The target was an EthD domain-containing protein from fungi of the class Leotiomycetes. The site of interest comprised a helical stretch of the target together with a nearby loop and strand, offering a mixture of hydrophobic and charged side chains. The binder was a nanobody of 116 residues, numbered here sequentially rather than by an antibody scheme.

Target sequence: MSFKVTVMYPNKLDTVFNMEHYLSNHMPLAEKIWGPLGLLNWELVEVVAGVDGKQSTFSVVNILTWNDGASYSAALKADDAARIFEDLPLVCNHEPIFVAGNVVARG

Starting nanobody: QVQLQESGGGLVQPGGSLRLSCAASGDISLVYIMGWYRQSPGKQRELVATISKRGRTRHVYSVKGRFTISRENAKNAWYLQMNSLKPEDTGVYYCHAWDPREGTSWGQGTQVTVSS

Here is the predicted structure of the unmutated complex.
């Protein structure tokens, strides 16, 4: 079972998310640095509304799949990880939230 | 948890200078973005400057050339040197830190007032 890291960008009234930069610059950089360190793939979700039609707490969600938790922990500490994180102000004017965990079941 | 404490705010005349300090404590091993924001009454908190773990700095246009962010790794501290202060620089200044595990942490704020 793989390890998932979900990155969630806030959905505030003044939130600006730069999708073009994310896809053209940020994620290619993350793949270059973290790919060799165990990042397997990612799936980007542009949130359009909450399930009930109300405004969602998050605007953009990126679901990252890693080899395992140890690989993820090591990748966060890698010297070049700073290059990925220092790019975040060009992605969004609000900082993201990370949650990380093991896949324990599939349907 | 990262804890942040600002110091160095005060009252200064236009054209004057102040140096803000932020001391960080707790587990700072994964703090990748450090910086300063400011807030004028009735407005949202806005970015002033950031410095990355690698030392890359960014300053917003309105302060570029006048303000300089720096850090001192041995002391787990970062600073905002503010020169050529203008009345529009008045506000509460917050140091901030971002860590992928904990998200954003804020200090309590320090008042900077620029007036004749």
């Amino acid at each position: 079972m793989s390890f998932k890291v979900t990155v969630m960008y806030p959905n505030k009234l003044d939130t600006v998310f730069n999708m073009e930069h994310y896809l053209s610059n940020h994620m290619p950089l993350a793949e270059k640095i973290w790919g060799p360190l165990g990042l397997l793939n990612w799936e980007l979700v542009e949130v359009v509304a909450g399930v009930d039609g109300k405004q969602s707490t998050f605007s953009v969600v990126n679901i990252l799949t890693w080899n395992d938790g140890a690989s993820y922990s090591a990748a966060l500490k890698a010297d070049d990880a700073a290059r990925i994180f220092e790019d975040l102000p060009l992605v969004c004017n609000h900082e993201p939230i990370f949650v990380a965990g093991n896949v324990v079941a599939r349907g | 948890q990262v804890q942040l404490q600002e110091s160095g705010g005060g009252l200064v005349q236009p054209g004057g200078s102040l140096r803000l300090s932020c001391a960080a404590s707790g587990d700072i091993s994964l703090v990748y973005i450090m910086g300063w924001y400011r807030q004028s009454p009735g407005k949202q908190r806005e970015l002033v400057a950031t410095i990355s773990k690698r030392g890359r700095t960014r300053h917003v246009y309105s302060v570029k050339g006048r303000f300089t962010i720096s850090r001192e790794n041995a002391k787990n501290a970062w600073y905002l040197q503010m020169n050529s202060l203008k009345p529009e620089d008045t506000g509460v200044y917050y140091c901030h830190a971002w860590d992928p595990r904990e998200g954003t942490s804020w200090g309590q704020g320090t008042q900077v007032t620029v007036s004749s």

All structures and binding outcomes below were computational predictions, and none was measured experimentally. Each candidate was made from, and compared with, the best design up to that point, termed the template.

## Candidate 1: W98→I

The binder's W98, in CDR3, packed against target F85, L88, E95, P96 and F98 and hydrogen-bonded to the P96 backbone. W98→I rendered the binder far less potent in predicted binding. No reliable pose emerged, probably because isoleucine lacks both the broad indole surface and its hydrogen-bond donor.

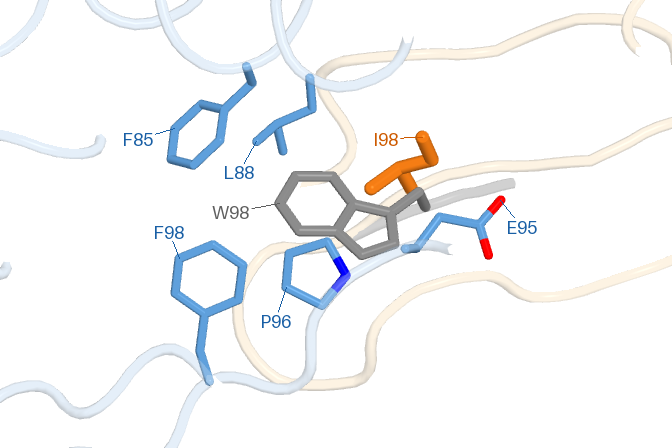
W98→I is shown beside target F85, L88, E95, P96 and F98, with the old side chain gray, the new one orange and target residues blue. Only one of the repeated predictions is pictured each time, with dashes for its possible hydrogen bonds; the discussion ignores those that don't recur across predictions.

## Candidate 2: P100→L

P100, also in CDR3, lay against target L76, F85 and F98. Compared with the template, the binder carrying P100→L showed a large loss of predicted affinity. Its placement was uncertain. Leucine is hydrophobic too, so proline's compact shape or its restraint of the loop may have mattered.

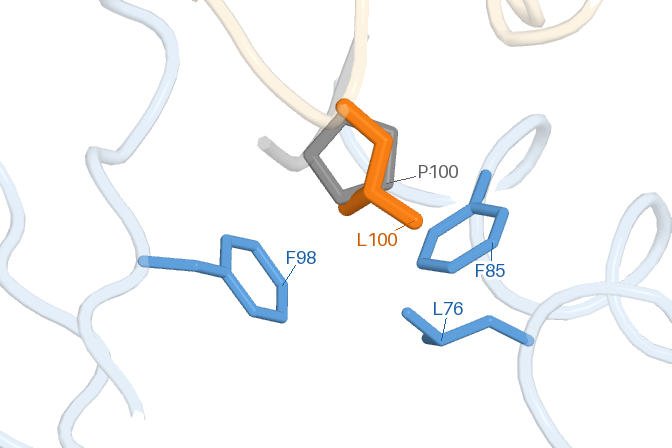
P100→L is shown with target L76, F85 and F98.

## Candidate 3: Y32→L and S52→T

In CDR1, Y32 packed on target A81, A82 and F85 and hydrogen-bonded to the L76 backbone; in CDR2, S52 hydrogen-bonded to target E86. Introducing Y32→L and S52→T sharply lowered predicted affinity. No dependable pose remained. Losing the aromatic ring or crowding the serine's position could have been responsible.

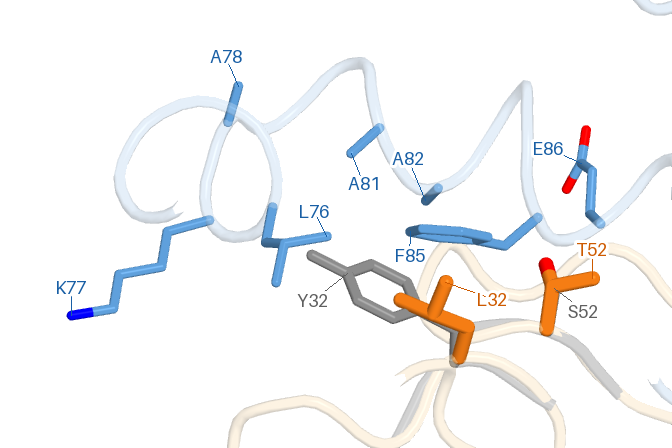
Y32→L and S52→T, laid onto the template's pose, are shown with target L76, A81, A82, F85 and E86.

## Candidate 4: R58→Y and P100→R

This candidate combined R58→Y, at a CDR2 residue that only grazed target L90, with P100→R, at the proline facing target L76, F85 and F98. Predicted affinity fell far below the template's, and the complex could not be modelled with confidence. A long, charged side chain plausibly suited that hydrophobic patch poorly, although neither mutation was isolated.

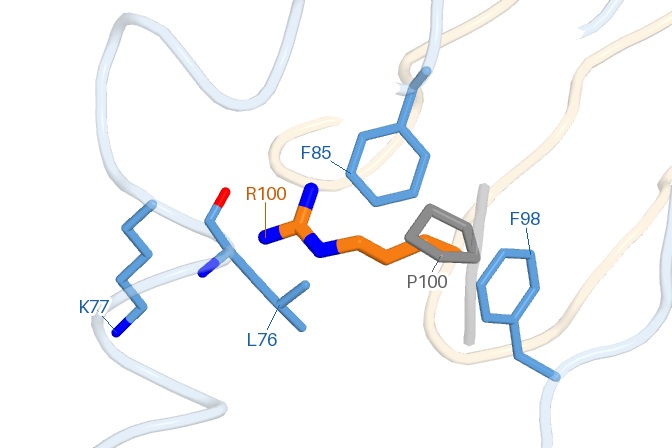
P100→R is shown with target L76, K77, F85 and F98.

## Candidate 5: Y32→W and P100→L

Y32→W and P100→L altered two binder residues that both contacted target L76 and F85. The pair rendered the binder much less potent in modelled binding, with no convincing pose. Since P100→L alone had caused a large loss, little could be inferred about the tryptophan.

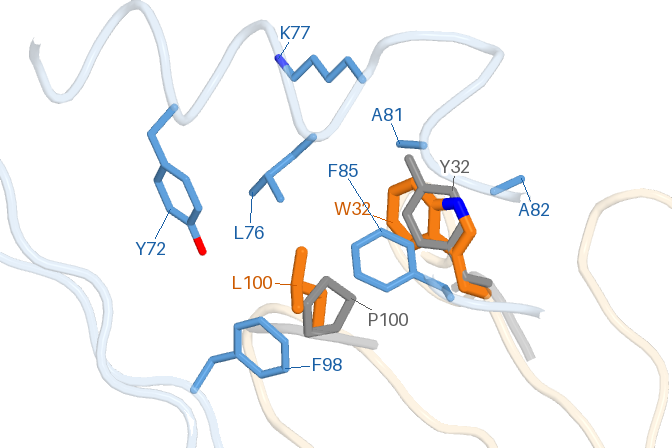
Y32→W and P100→L are shown with target L76, A81, A82, F85 and F98.

## Candidate 6: R56→M and P100→K

R56, in CDR2, packed on target E86 and formed a salt bridge with it, while P100 occupied its hydrophobic patch. The binder carrying R56→M and P100→K showed a steep loss of predicted affinity against the template. Its pose was unresolved. The resemblance to the other P100 replacements implicated the lysine, without clearing the methionine.

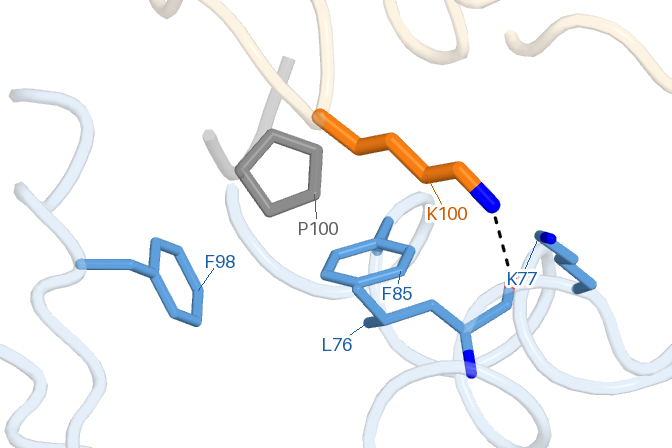
P100→K is shown with target L76, K77, F85 and F98.

## Candidate 7: S52→P and R56→L

The binder's S52 and R56 both made polar contacts with target E86. Introducing S52→P and R56→L lowered predicted affinity and left no trustworthy pose. Neither new side chain can hydrogen-bond to a carboxylate, and proline might have distorted CDR2, but their effects could not be separated.

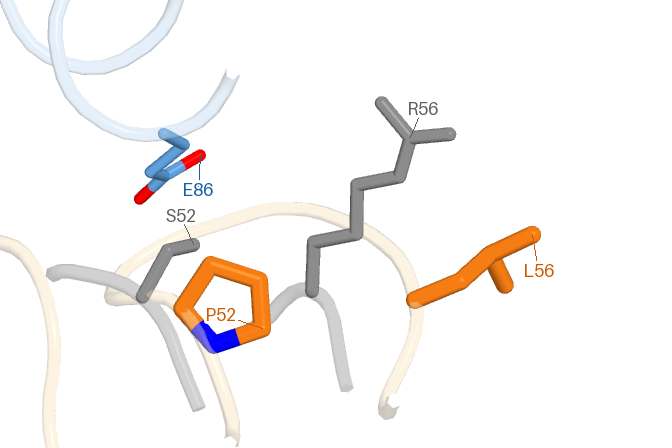
S52→P and R56→L are shown with target E86.

## Candidate 8: K53→R

The mutation K53→R conserved the charge of a CDR2 residue that had no consistent contact with the target. Relative to the template, predicted affinity was lowered. No reliable pose was obtained, and the known contacts did not explain the loss.

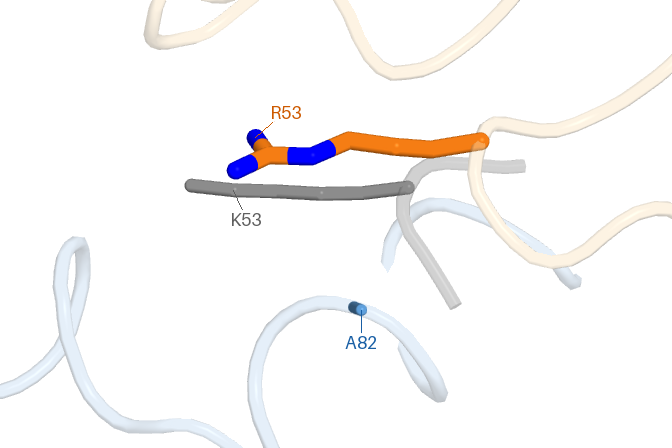
K53→R is shown with target A82.

## Candidate 9: Y32→L

Y32→L alone replaced the ring that lay on target A81, A82 and F85 and bonded to the L76 backbone. It rendered the binder far less potent in predicted binding, and its placement was again uncertain. Leucine probably could not reproduce the flat aromatic packing. This mutation could therefore have accounted for candidate 3 without any contribution from S52→T.

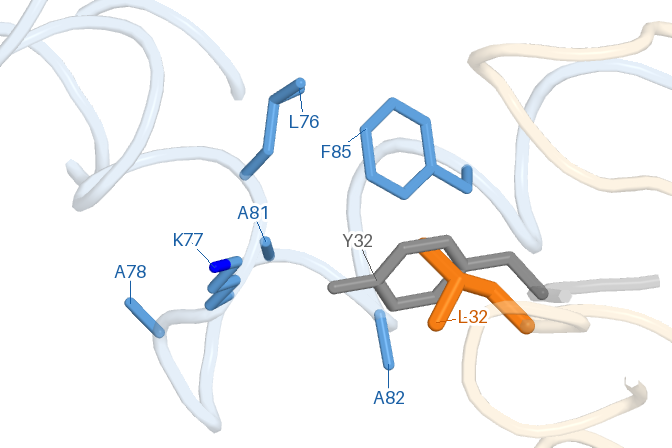
Y32→L is shown with target L76, A81, A82 and F85.

## Candidate 10: Y32→W and R56→E

Y32→W enlarged the ring beside target A81, A82 and F85, while R56→E reversed the charge paired with target E86. Compared with the template, this binder showed a large loss of computed affinity and had no credible pose. Excess bulk and repulsion between glutamates were both possible causes.

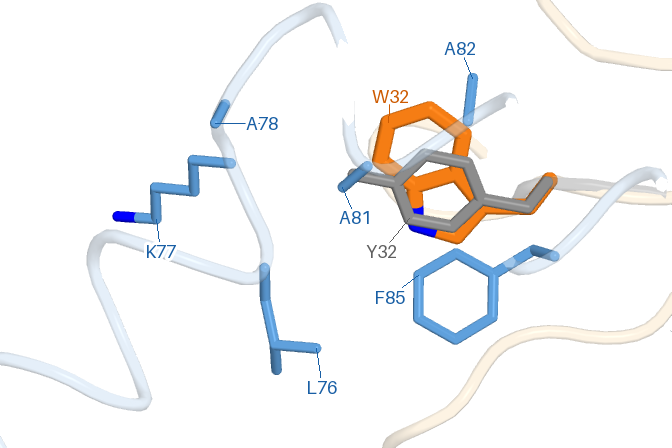
Y32→W is shown with target L76, A81, A82 and F85.

## Candidate 11: R54→M

R54, in CDR2, packed on target A82 and R83 and formed a salt bridge with E86, despite lying near the like charge of R83. Introducing R54→M lowered predicted affinity. The binder could not be placed reliably, which suggested that the salt bridge outweighed any repulsion from R83.

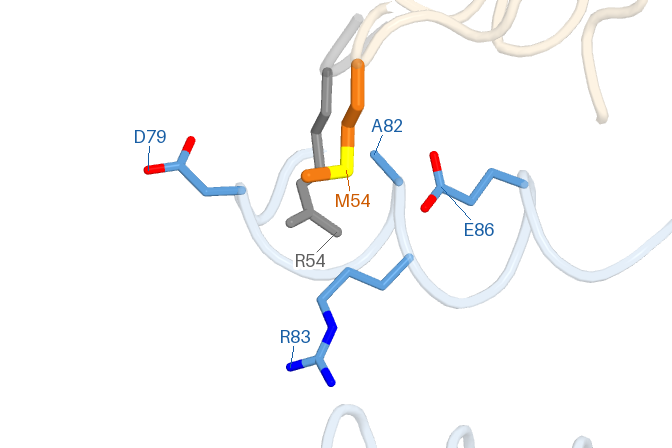
R54→M is shown with target D79, A82, R83 and E86.

## Candidate 12: D99→S

D99→S removed a negative charge between W98 and P100 in CDR3, at a position without persistent target contacts. Predicted affinity was raised, and this candidate became the template. The serine made no lasting contact either. Elsewhere, binder I33 gained packing on target P89, while Y32 lost its contact with A81 and R54 its salt bridge to E86. These shifts did not clearly explain the gain; an indirect effect on the loop was possible.

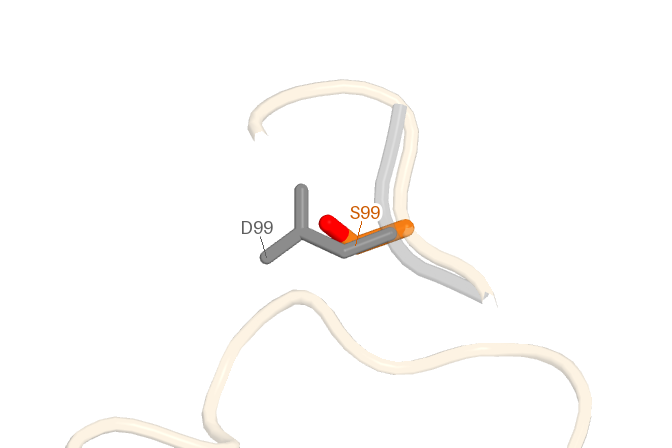
D99→S is shown, with no target residue near enough to be drawn.

## Candidate 13: Y32→F and E102→D

Y32 now packed on target A82 and F85 and still bonded to the L76 backbone, whereas E102, in CDR3, had no stable contact. Y32→F with E102→D rendered the binder more potent in predicted binding, and both were carried forward.

F32 packed on target A81, A82 and F85, and D102 formed no stable contact. Binder R54 regained its salt bridge to E86, while I33 lost its packing on P89. The tyrosine hydroxyl thus appeared dispensable, although neither mutation could be credited individually.

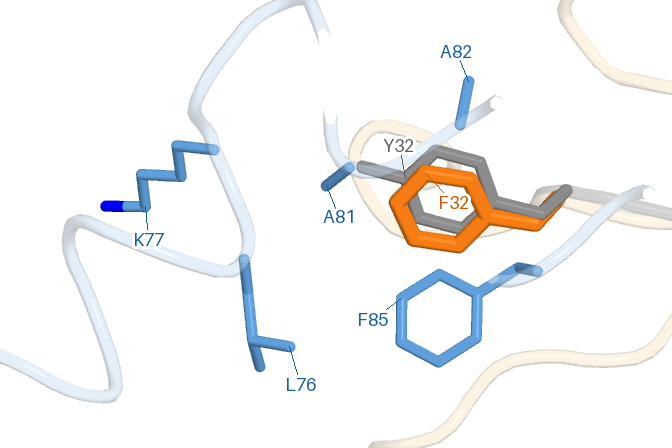
Y32→F is shown with target L76, A81, A82 and F85.

## Candidate 14: I33→K

I33, in CDR1, only brushed target F85, L88, P89 and E95 in this template. The binder carrying I33→K showed a loss of predicted affinity. K33 packed on target E95 and formed a salt bridge with it; binder S52 gained packing on E86, but R56 lost its salt bridge there. The new ion pair may not have repaid the cost of placing a charge among hydrophobic residues.

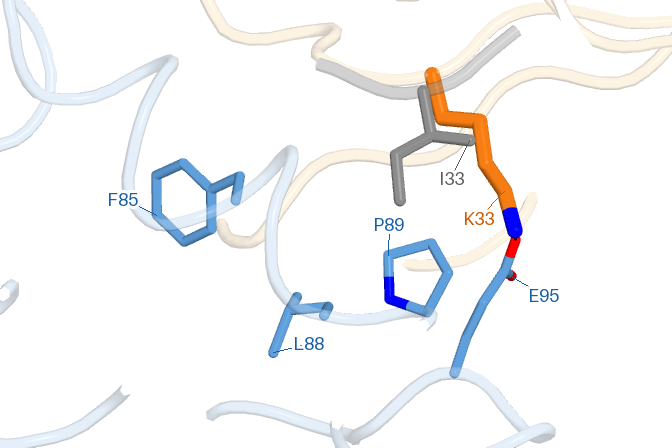
I33→K is shown with target F85, L88, P89 and E95.

## Candidate 15: R56→L

The template's R56 packed on target E86 and formed a salt bridge with it. Introducing R56→L raised predicted affinity, giving a new template. Leucine kept the packing without the charge. With binder S52 and R54 already serving E86, a second arginine may have been redundant. This cast suspicion on S52→P in candidate 7, though that template had differed.

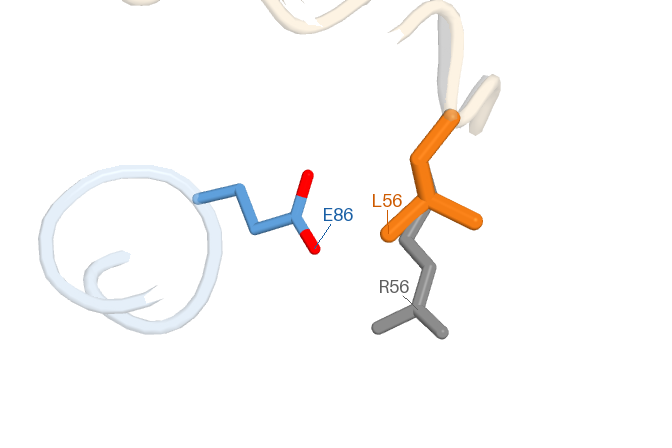
R56→L is shown with target E86.

## Candidate 16: S52→D

S52→D put an acid in place of the binder serine that hydrogen-bonded to target E86. Relative to the template, predicted affinity was greatly lowered. No well-defined pose remained, most likely because a hydrogen-bond donor had given way to a repelling carboxylate.

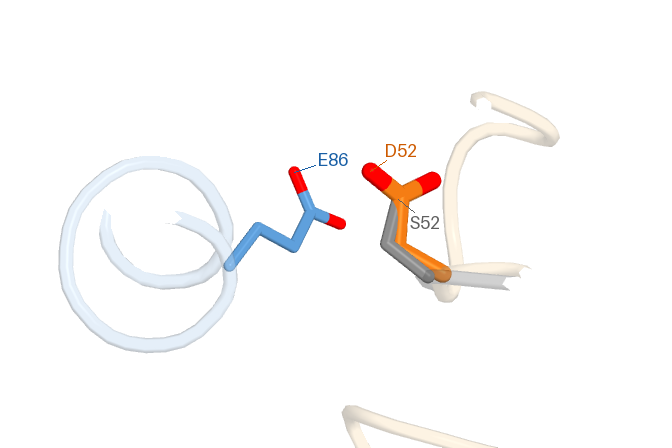
S52→D is shown with target E86.

## Candidate 17: F32→Y and L56→I

F32 rested on target A81, A82 and F85, and L56 on E86. F32→Y with L56→I rendered the binder less potent in predicted binding. Tyrosine kept the packing and restored the hydrogen bond to the L76 backbone, but isoleucine scarcely reached E86. The regained bond evidently did not offset whatever the pair had cost.

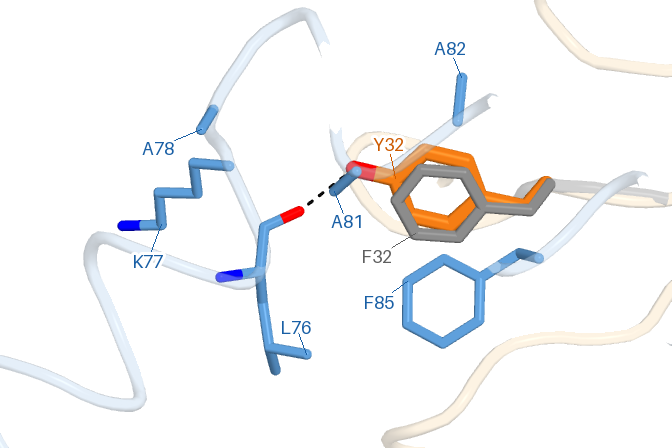
F32→Y is shown with target L76, A81, A82 and F85.

## Candidate 18: L56→I

L56→I alone changed the branching of the side chain packed on target E86. Compared with the template, the binder showed a loss of predicted affinity. I56 again made only marginal contact, suggesting that branching nearer the backbone reduced its useful reach. Candidate 17 could thus be explained without blaming the tyrosine.

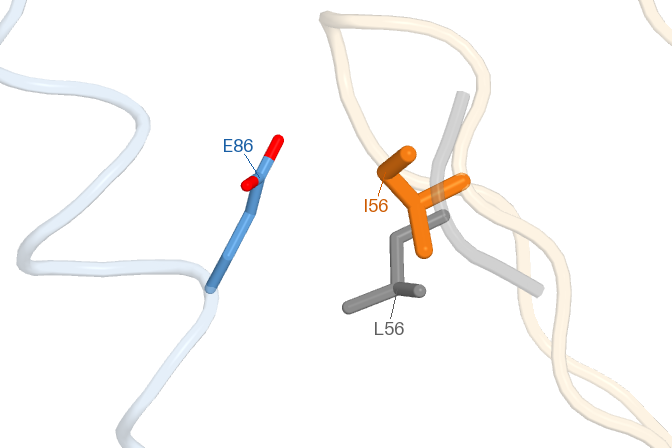
L56→I is shown with target E86.

## The resulting design

Candidate 15 was the best overall, carrying Y32→F, R56→L, D99→S and E102→D. Its predicted binding was far better than that of the starting nanobody, and its interface was modelled with confidence.

Final nanobody: QVQLQESGGGLVQPGGSLRLSCAASGDISLVFIMGWYRQSPGKQRELVATISKRGLTRHVYSVKGRFTISRENAKNAWYLQMNSLKPEDTGVYYCHAWSPRDGTSWGQGTQVTVSS

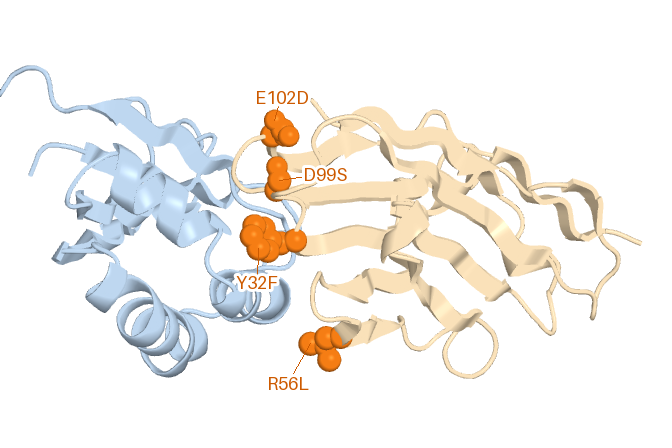
The final complex is shown with the target pale blue, the binder pale orange and the mutated side chains as orange spheres.

## What the predictions favored

The predictions favored a hydrophobic core around target F85, built from the binder's W98, P100 and F32. Position 98 called for a large ring able to hydrogen-bond to the P96 backbone, position 100 for compact proline, and position 32 for a six-membered aromatic ring. Binder L30 and I33 extended this packing to target L76 and P89.

At target E86, the favored arrangement combined a small hydrogen-bond donor at binder position 52, arginine at 54 and leucine at 56, with R58 bonding to the backbone. Binder H96 and T104 hydrogen-bonded to target E95, but were never varied. Outside the direct contacts, serine was preferred to aspartate at 99, and lysine to arginine at 53.

The predictions argued against replacing W98 or P100, and against leucine at 32, lysine at 33, aspartate at 52, methionine at 54 and isoleucine at 56. At the edge of this site, a well-fitting hydrophobic side chain could be worth more than an additional salt bridge.